Mutating a nanobody against bacterial acylphosphatase

The target, bacterial acylphosphatase: MAEPISMRVSVSGKVQGVFYRVTVQDWAQELGVKGWVRNEPDGSVTALLQHQHKPVLDEMLRRMWQGPPKAVVLTLHSEQLEAQLQYDEFSVLR

The starting nanobody, numbered sequentially along its chain: DVQLVESGGGSVQAGGSLRLSCAASGKILSILIMGWFRQAPGKEREGVAAGIWISGKTYYADSVKGRFTVSLDNAENTVYLQMNSLKPEDTALYYCAAGNAVTRNALSPSYYDYWGQGTQVTVSS

Modelled complex:
């Protein structure tokens, strides 16, 4: 079984309290991306994204960079992760 | 570990054209932006052109807008800089750069994590 590409993504700006996490979950479910998204204490949002194909992850990242209508995304950072536990769904974490 | 290798530099007369290439290798899957910077002797390094990998959006310094075109080739992990209507003031060492973050200021070198060795462009009058 081919191991998926795993990325940790950090997003800053006006990204909490604007439906960011639930919108990211909706996109992930549409695109077949697994992992999670959560709010951070410093006001940022962090996500872990898993998929076997980079073009799908790129589309996910493009949507996260644009954000939902009420969000204002100022920065987006990604980091490719080493082998990770494979996720079966995409969860919003508290 | 990302490695960037520039090519395509050289000497040309004013009004001429050159095409620079920069191939990325290594842990390239999280690269979100690639761009071109230049440094003439005695001057600070300045941003020339950049492209956001995930959107395809491009940015240019005012001094090169309309003359230079940056393009991204996702399949080859390569960024190009087509330089037309070259002027003597374009003479510089041109660097390819890549980064793991995007912001609204794509021509600032502080947002780039990886740098090539540079390729010389010399434009004679």
């Amino acid at each position: 079984m081919a191991e998926p590409i795993s990325m940790r993504v950090s997003v800053s700006g006006k990204v909490q309290g604007v439906f960011y996490r639930v919108t990211v979950q909706d996109w992930a479910q549409e695109l077949g991306v697994k992992g999670w998204v959560r709010n951070e204490p410093d006001g940022s949002v962090t996500a872990l994204l898993q998929h076997q194909h980079k073009p799908v992850l790129d589309e996910m990242l493009r949507r996260m960079w644009q954000g939902p209508p009420k969000a204002v995304v100022l920065t987006l950072h990604s980091e490719q992760l080493e082998a990770q536990l494979q996720y079966d769904e995409f969860s919003v974490l508290r | 570990d990302v490695q960037l290798v520039e090519s395509g530099g050289g000497s040309v007369q004013a009004g001429g054209s050159l095409r620079l290439s920069c191939a990325a290798s290594g842990k390239i899957l999280s690269i979100l932006i690639m761009g071109w910077f230049r440094q003439a002797p005695g001057k600070e390094r300045e941003g020339v052109a950049a492209g956001i990998w995930i959107s395809g959006k491009t940015y240019y310094a005012d001094s090169v807008k309309g003359r230079f075109t940056v393009s991204l080739d996702n399949a080859e992990n390569t960024v190009y800089l087509q330089m037309n209507s070259l002027k003597p003031e374009d003479t510089a060492l041109y660097y390819c750069a890549a980064g793991n973050a995007v912001t609204r200021n794509a021509l600032s070198p502080s947002y780039y994590d990886y740098w090539g060795q540079g390729t010389q462009v010399t434009v004679s009058s």

All structures and binding effects here are predicted rather than measured, and may be mistaken.

1. Q: Is the combined effect of the binder mutations Leu29Gly, Ser55Ala, Asn100Val and Thr103Lys on affinity positive, negative, or null? A: Strongly negative, by prediction, so the starting nanobody remains the parent sequence. In CDR1, Leu29 rests against target Ile5, Lys54 and Gln80, whereas glycine offers only a backbone hydrogen bond to Lys54. Neighbouring binder Ser30 also loses its packing, though it gains a hydrogen bond. The other mutated positions change little, making CDR1 the likeliest cause.

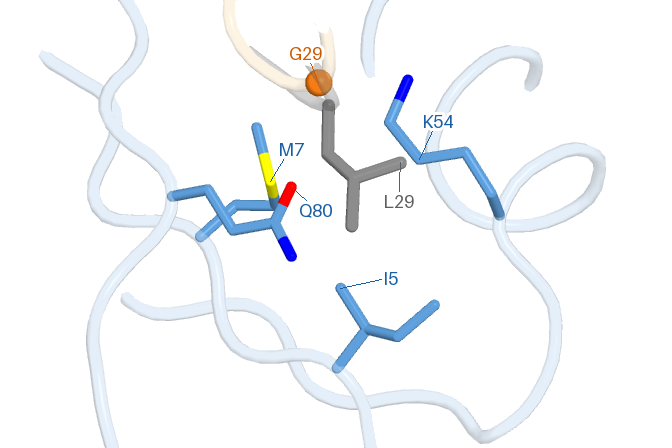
Leu29Gly, with the old side chain gray, the new residue orange, and target Ile5, Met7, Lys54 and Gln80 blue. Throughout, dashed lines are the polar contacts of just the one model drawn; the text counts only contacts that most of the models share.

2. Q: True or false: Ser55Thr, Asn100Thr, Val102Ile and Tyr111Thr would boost affinity. A: True, predicted affinity goes up, and this variant becomes the parent sequence. In CDR3, Thr100 adds a hydrogen bond to target His77. Ile102 stays against target Trp65 and keeps its backbone bond to Leu76, though no longer packing there. Binder Thr55 only grazes the target, and Thr111 makes no lasting contact. No single mutation can take the credit.

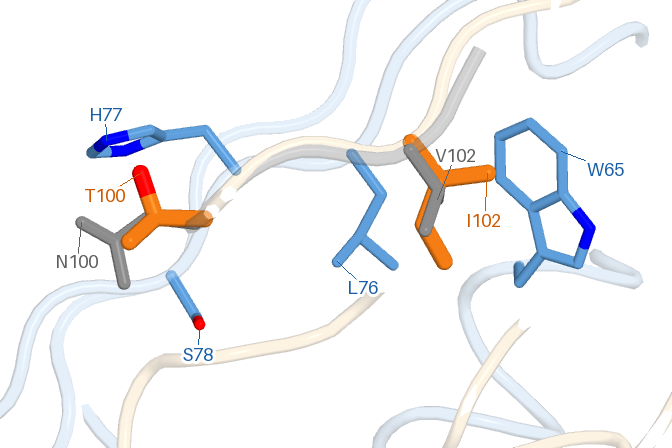
Val102Ile and Asn100Thr beside target Trp65, Leu76, His77 and Ser78.

3. Q: What do Leu29Glu, Ser30Glu, Leu32His and Ala101Ser do to affinity? A: They lower it sharply in the prediction, which yields no reliable bound arrangement. In the parent sequence, Leu29 lies against target Lys54 and Gln80, and Leu32 against Leu76 and Ser78. Making both polar, while bringing negative charge near target Glu79, plausibly undermines CDR1.

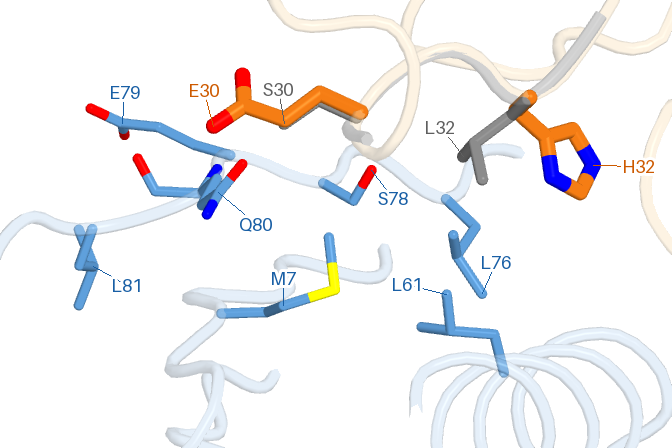
Leu32His and Ser30Glu, overlaid on the parent's pose, near target Leu76, Ser78, Glu79 and Gln80.

4. Q: If the Ser30Leu variant were made, would it lose grip on the target? A: Yes, its grip is expected to loosen. Ser30 hydrogen-bonds with target Ser78 and the backbone of Gln80. Leucine exchanges these bonds for packing against Met7, Glu79 and Gln80, suggesting that this stretch of strand is better served by a small polar partner.

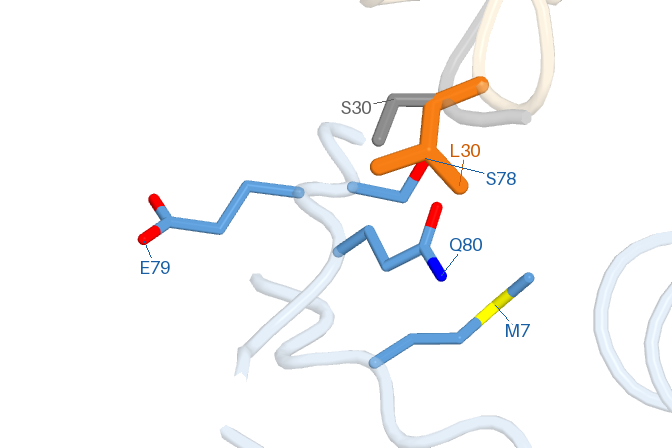
Ser30Leu with target Met7, Ser78, Glu79 and Gln80.

5. Q: Can you tell me whether Leu32Ile improves or worsens binding? A: It greatly worsens predicted binding. Leu32 nestles against target Leu76 and Ser78, while isoleucine merely brushes them and Leu61. The two side chains are equal in size and both hydrophobic, so the position of the branch probably decides the fit.

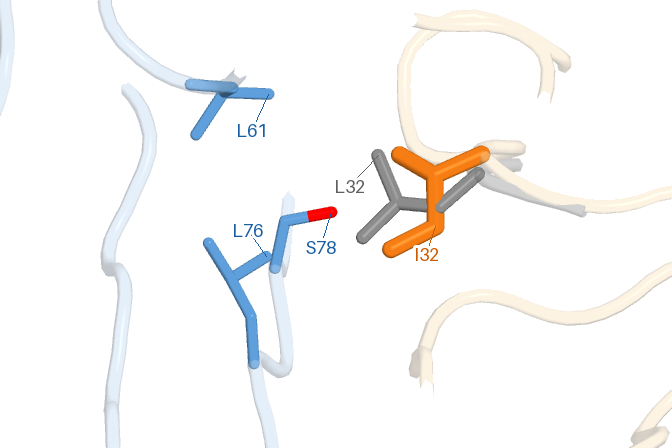
Leu32Ile with target Leu61, Leu76 and Ser78.

6. Q: Is the effect of Thr100Ala on affinity positive, negative, or null? A: About null, as computed, and the parent sequence keeps threonine. Alanine gives up the hydrogen bond to target His77 but preserves the backbone pairing with Ser78. The threonine's side-chain bond apparently adds little.

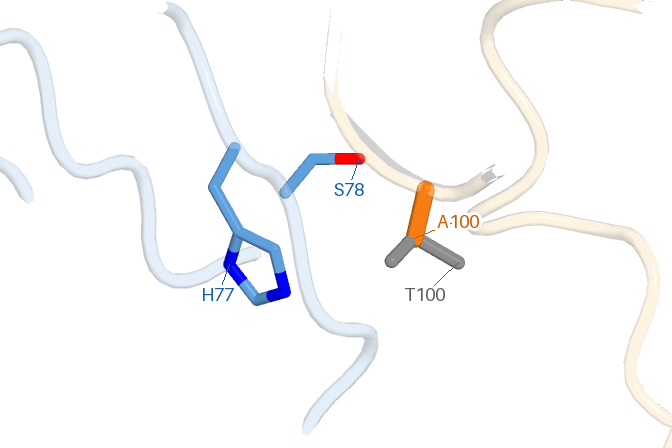
Thr100Ala beside target His77 and Ser78.

7. Q: True or false: Leu29Val, Ser30Asp, Leu32Tyr and Thr103Asn would boost affinity. A: False; predicted affinity falls steeply, and the binder cannot be placed with confidence. Three mutations alter CDR1 residues that engage target Lys54, Leu76, Ser78 and Gln80. Shortening one, charging another and enlarging the third could each spoil the fit.

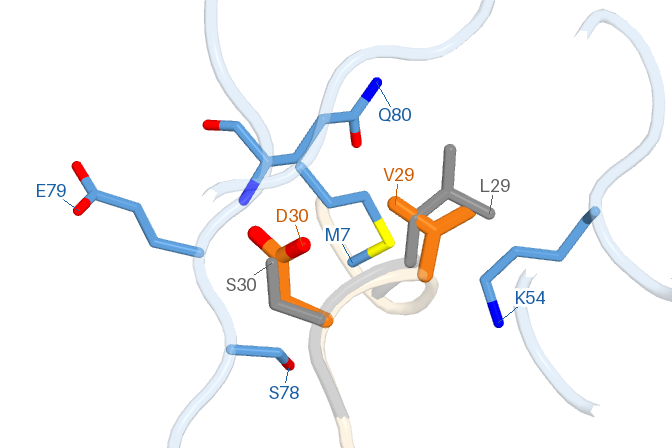
Leu29Val and Ser30Asp, overlaid on the parent's pose, near target Lys54, Ser78, Glu79 and Gln80.

8. Q: What do Ser30His, Ile54Arg, Thr100Leu and Ala101Ile do to affinity? A: They greatly lower computed affinity, leaving no trustworthy complex. In CDR2, Ile54 normally leans on the target helix at Asp58, Leu61 and Arg62. Arginine there might crowd the helix or repel Arg62, but all four mutations add bulk at contact positions, so the cause is unresolved.

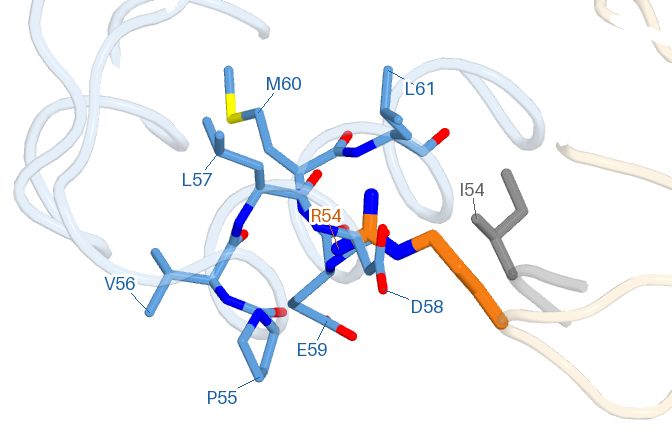
Ile54Arg, overlaid on the parent's pose, beside target Pro55 through Leu61.

9. Q: Would the Thr103Tyr variant lose grip on the target? A: Yes, its modelled grip loosens drastically, and no dependable binding mode emerges. Thr103 only skims target Trp65, Leu74 and Thr75, so lost contacts hardly explain this. Perhaps the aromatic ring does not fit, or it reshapes CDR3. Light contact need not mean spare room.

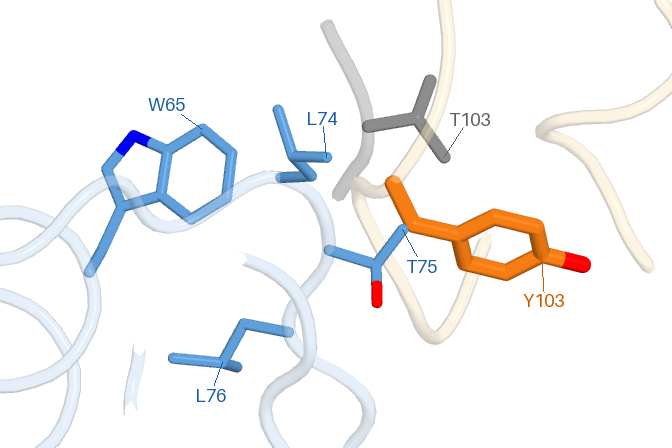
Thr103Tyr, overlaid on the parent's pose, near target Trp65, Leu74, Thr75 and Leu76.

10. Q: Does Ala101Thr improve or worsen binding? A: It improves predicted binding and joins the parent sequence. Alanine simply sits against target His77, whereas threonine keeps that contact and adds a hydrogen bond. Binder Thr100 now bonds to His77 through the backbone. Threonine's methyl and hydroxyl groups seem well matched to a ring that can both pack and hydrogen-bond.

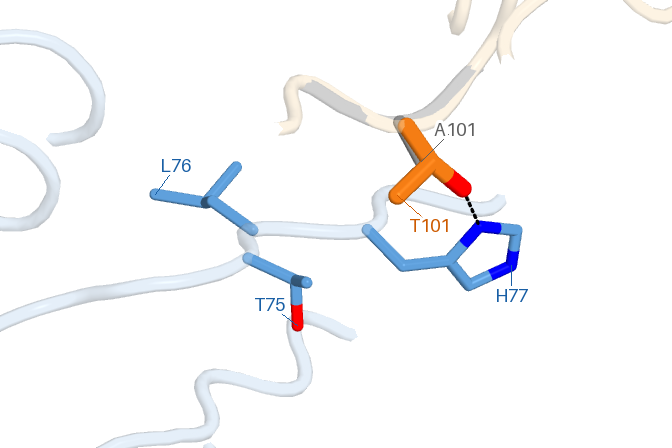
Ala101Thr with target Thr75, Leu76 and His77.

11. Q: Is the effect of Lys27Arg, Ile102Leu, Arg104Leu and Ser108Leu on affinity positive, negative, or null? A: Positive, by prediction, and all four enter the parent sequence. Arg27 forms a salt bridge with target Glu82, where the parent's lysine has no stable contact. Leu102 retains the contacts with target Trp65 and Leu76. Leu104 still lies against target Leu74 but drops arginine's bond to the Val73 backbone, and binder position 108 stays unengaged. The salt bridge is a plausible contributor, though it is not tested alone.

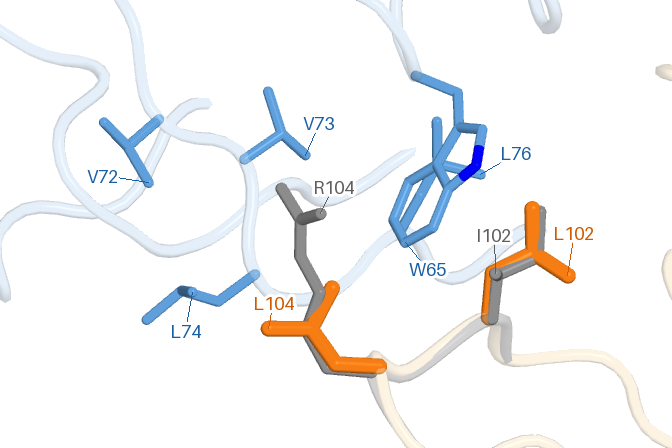
Ile102Leu and Arg104Leu with target Trp65, Val73, Leu74 and Leu76.

12. Q: True or false: Leu104Trp would boost affinity. A: False; computed affinity goes down. Leucine fits against target Leu74, which tryptophan scarcely touches. The larger, rigid ring presumably cannot settle into the same spot.

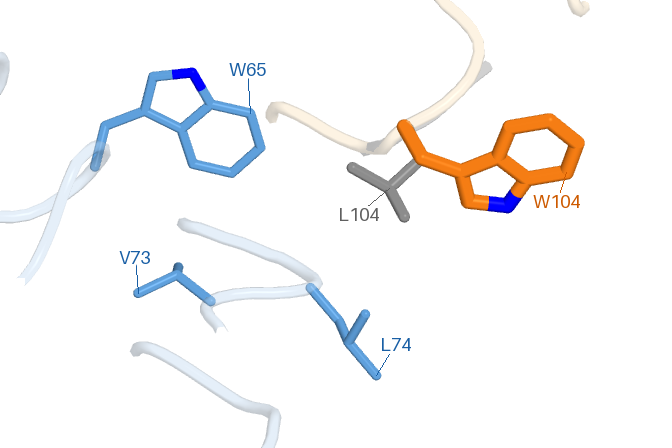
Leu104Trp near target Trp65, Val73 and Leu74.

13. Q: What does Leu102Arg do to affinity? A: It lowers predicted affinity severely, and the binder's placement becomes uncertain. Leu102 presses on target Trp65 while its backbone pairs with Leu76. A long, charged side chain probably suits this hydrophobic site poorly and may disturb that pairing.

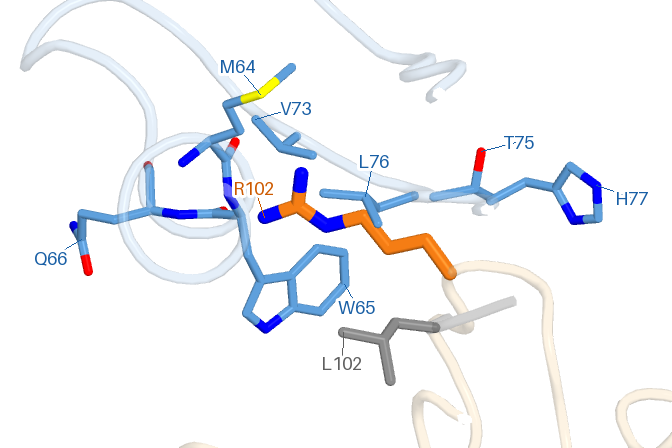
Leu102Arg, overlaid on the parent's pose, near target Trp65, Val73 and Leu76.

14. Q: Would a variant with Leu29Phe, Leu32Ile, Thr101Pro and Leu102Gly lose grip? A: Yes, a far looser grip is predicted, with no convincing bound structure. Proline lacks threonine's hydroxyl for bonding to target His77, and glycine has no side chain to offer Trp65. Still, Leu32Ile is very damaging alone in variant 5 and might suffice here.

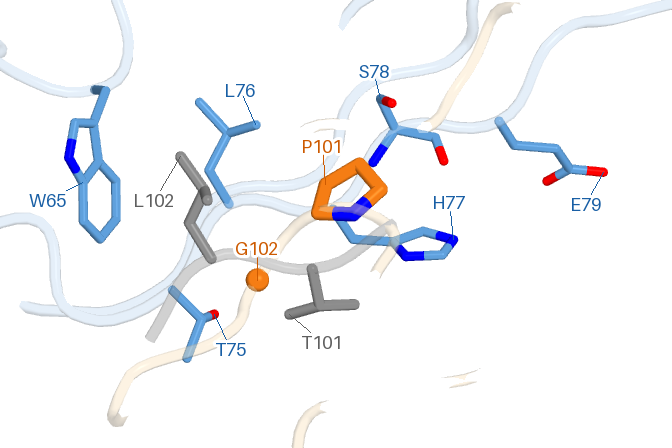
Thr101Pro and Leu102Gly, overlaid on the parent's pose, near target Trp65, Leu76 and His77.

15. Q: Can you tell me whether Arg27Lys, Thr100Val, Leu102Ile and Leu104Ile improve or worsen binding? A: They worsen modelled binding. The salt bridge to target Glu82 survives, as do the packing against Trp65 and Leu74 and the backbone pairings with Leu76 and Ser78. Binder position 100 loses a backbone hydrogen bond to target His77, but such similar contacts leave the decline largely unexplained.

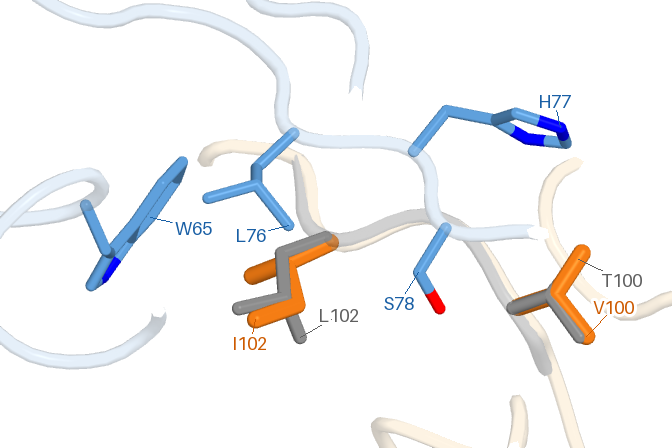
Leu102Ile and Thr100Val with target Trp65, Leu76, His77 and Ser78.

16. Q: Is the effect of Leu32Asn on affinity positive, negative, or null? A: Negative, as predicted. Asparagine gains a hydrogen bond to target Ser78 but surrenders leucine's packing against Leu76 and Ser78. Binder Leu29 and Ser30 also lose backbone bonds to the target. One new polar contact apparently cannot replace a snug hydrophobic fit.

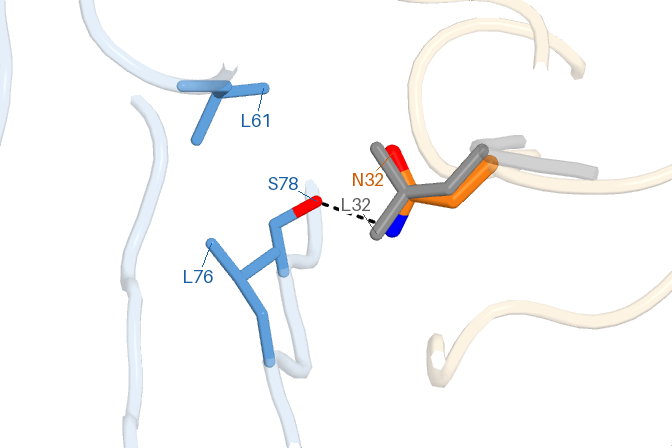
Leu32Asn with target Leu61, Leu76 and Ser78.

The best design is variant 11, predicted to bind far better than the start and with a confidently modelled interface. It carries Lys27Arg, Ser55Thr, Asn100Thr, Ala101Thr, Val102Leu, Arg104Leu, Ser108Leu and Tyr111Thr.

Its sequence: DVQLVESGGGSVQAGGSLRLSCAASGRILSILIMGWFRQAPGKEREGVAAGIWITGKTYYADSVKGRFTVSLDNAENTVYLQMNSLKPEDTALYYCAAGTTLTLNALLPSTYDYWGQGTQVTVSS

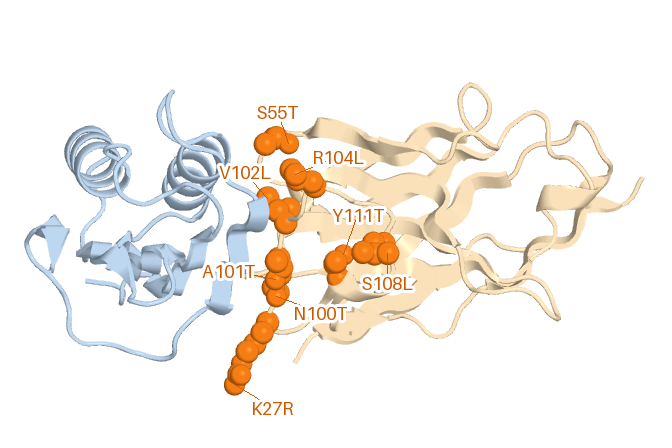
The final complex, with the target pale blue, the binder pale orange, and side chains that differ from the start as orange spheres.

What does this target want from a binder? The predictions favor a CDR3 whose backbone at positions 100 and 102 pairs with target Ser78 and Leu76. They favor threonine at 101 to pack and bond with target His77, and aliphatic side chains such as leucine at 102 and 104 against target Trp65 and Leu74. At 100, alanine serves about as well as threonine.

In CDR1 they favor leucine at 32 and a small hydrogen-bonding serine at 30. Supported only by combined mutations are Leu29 against target Ile5, Lys54 and Gln80, Arg27 opposite target Glu82, and CDR2's Ile54 on the target helix. They disfavor large aromatic rings at binder positions 103 and 104, arginine at 102, bulk at 30, and even a reshaping of Leu32 as subtle as isoleucine.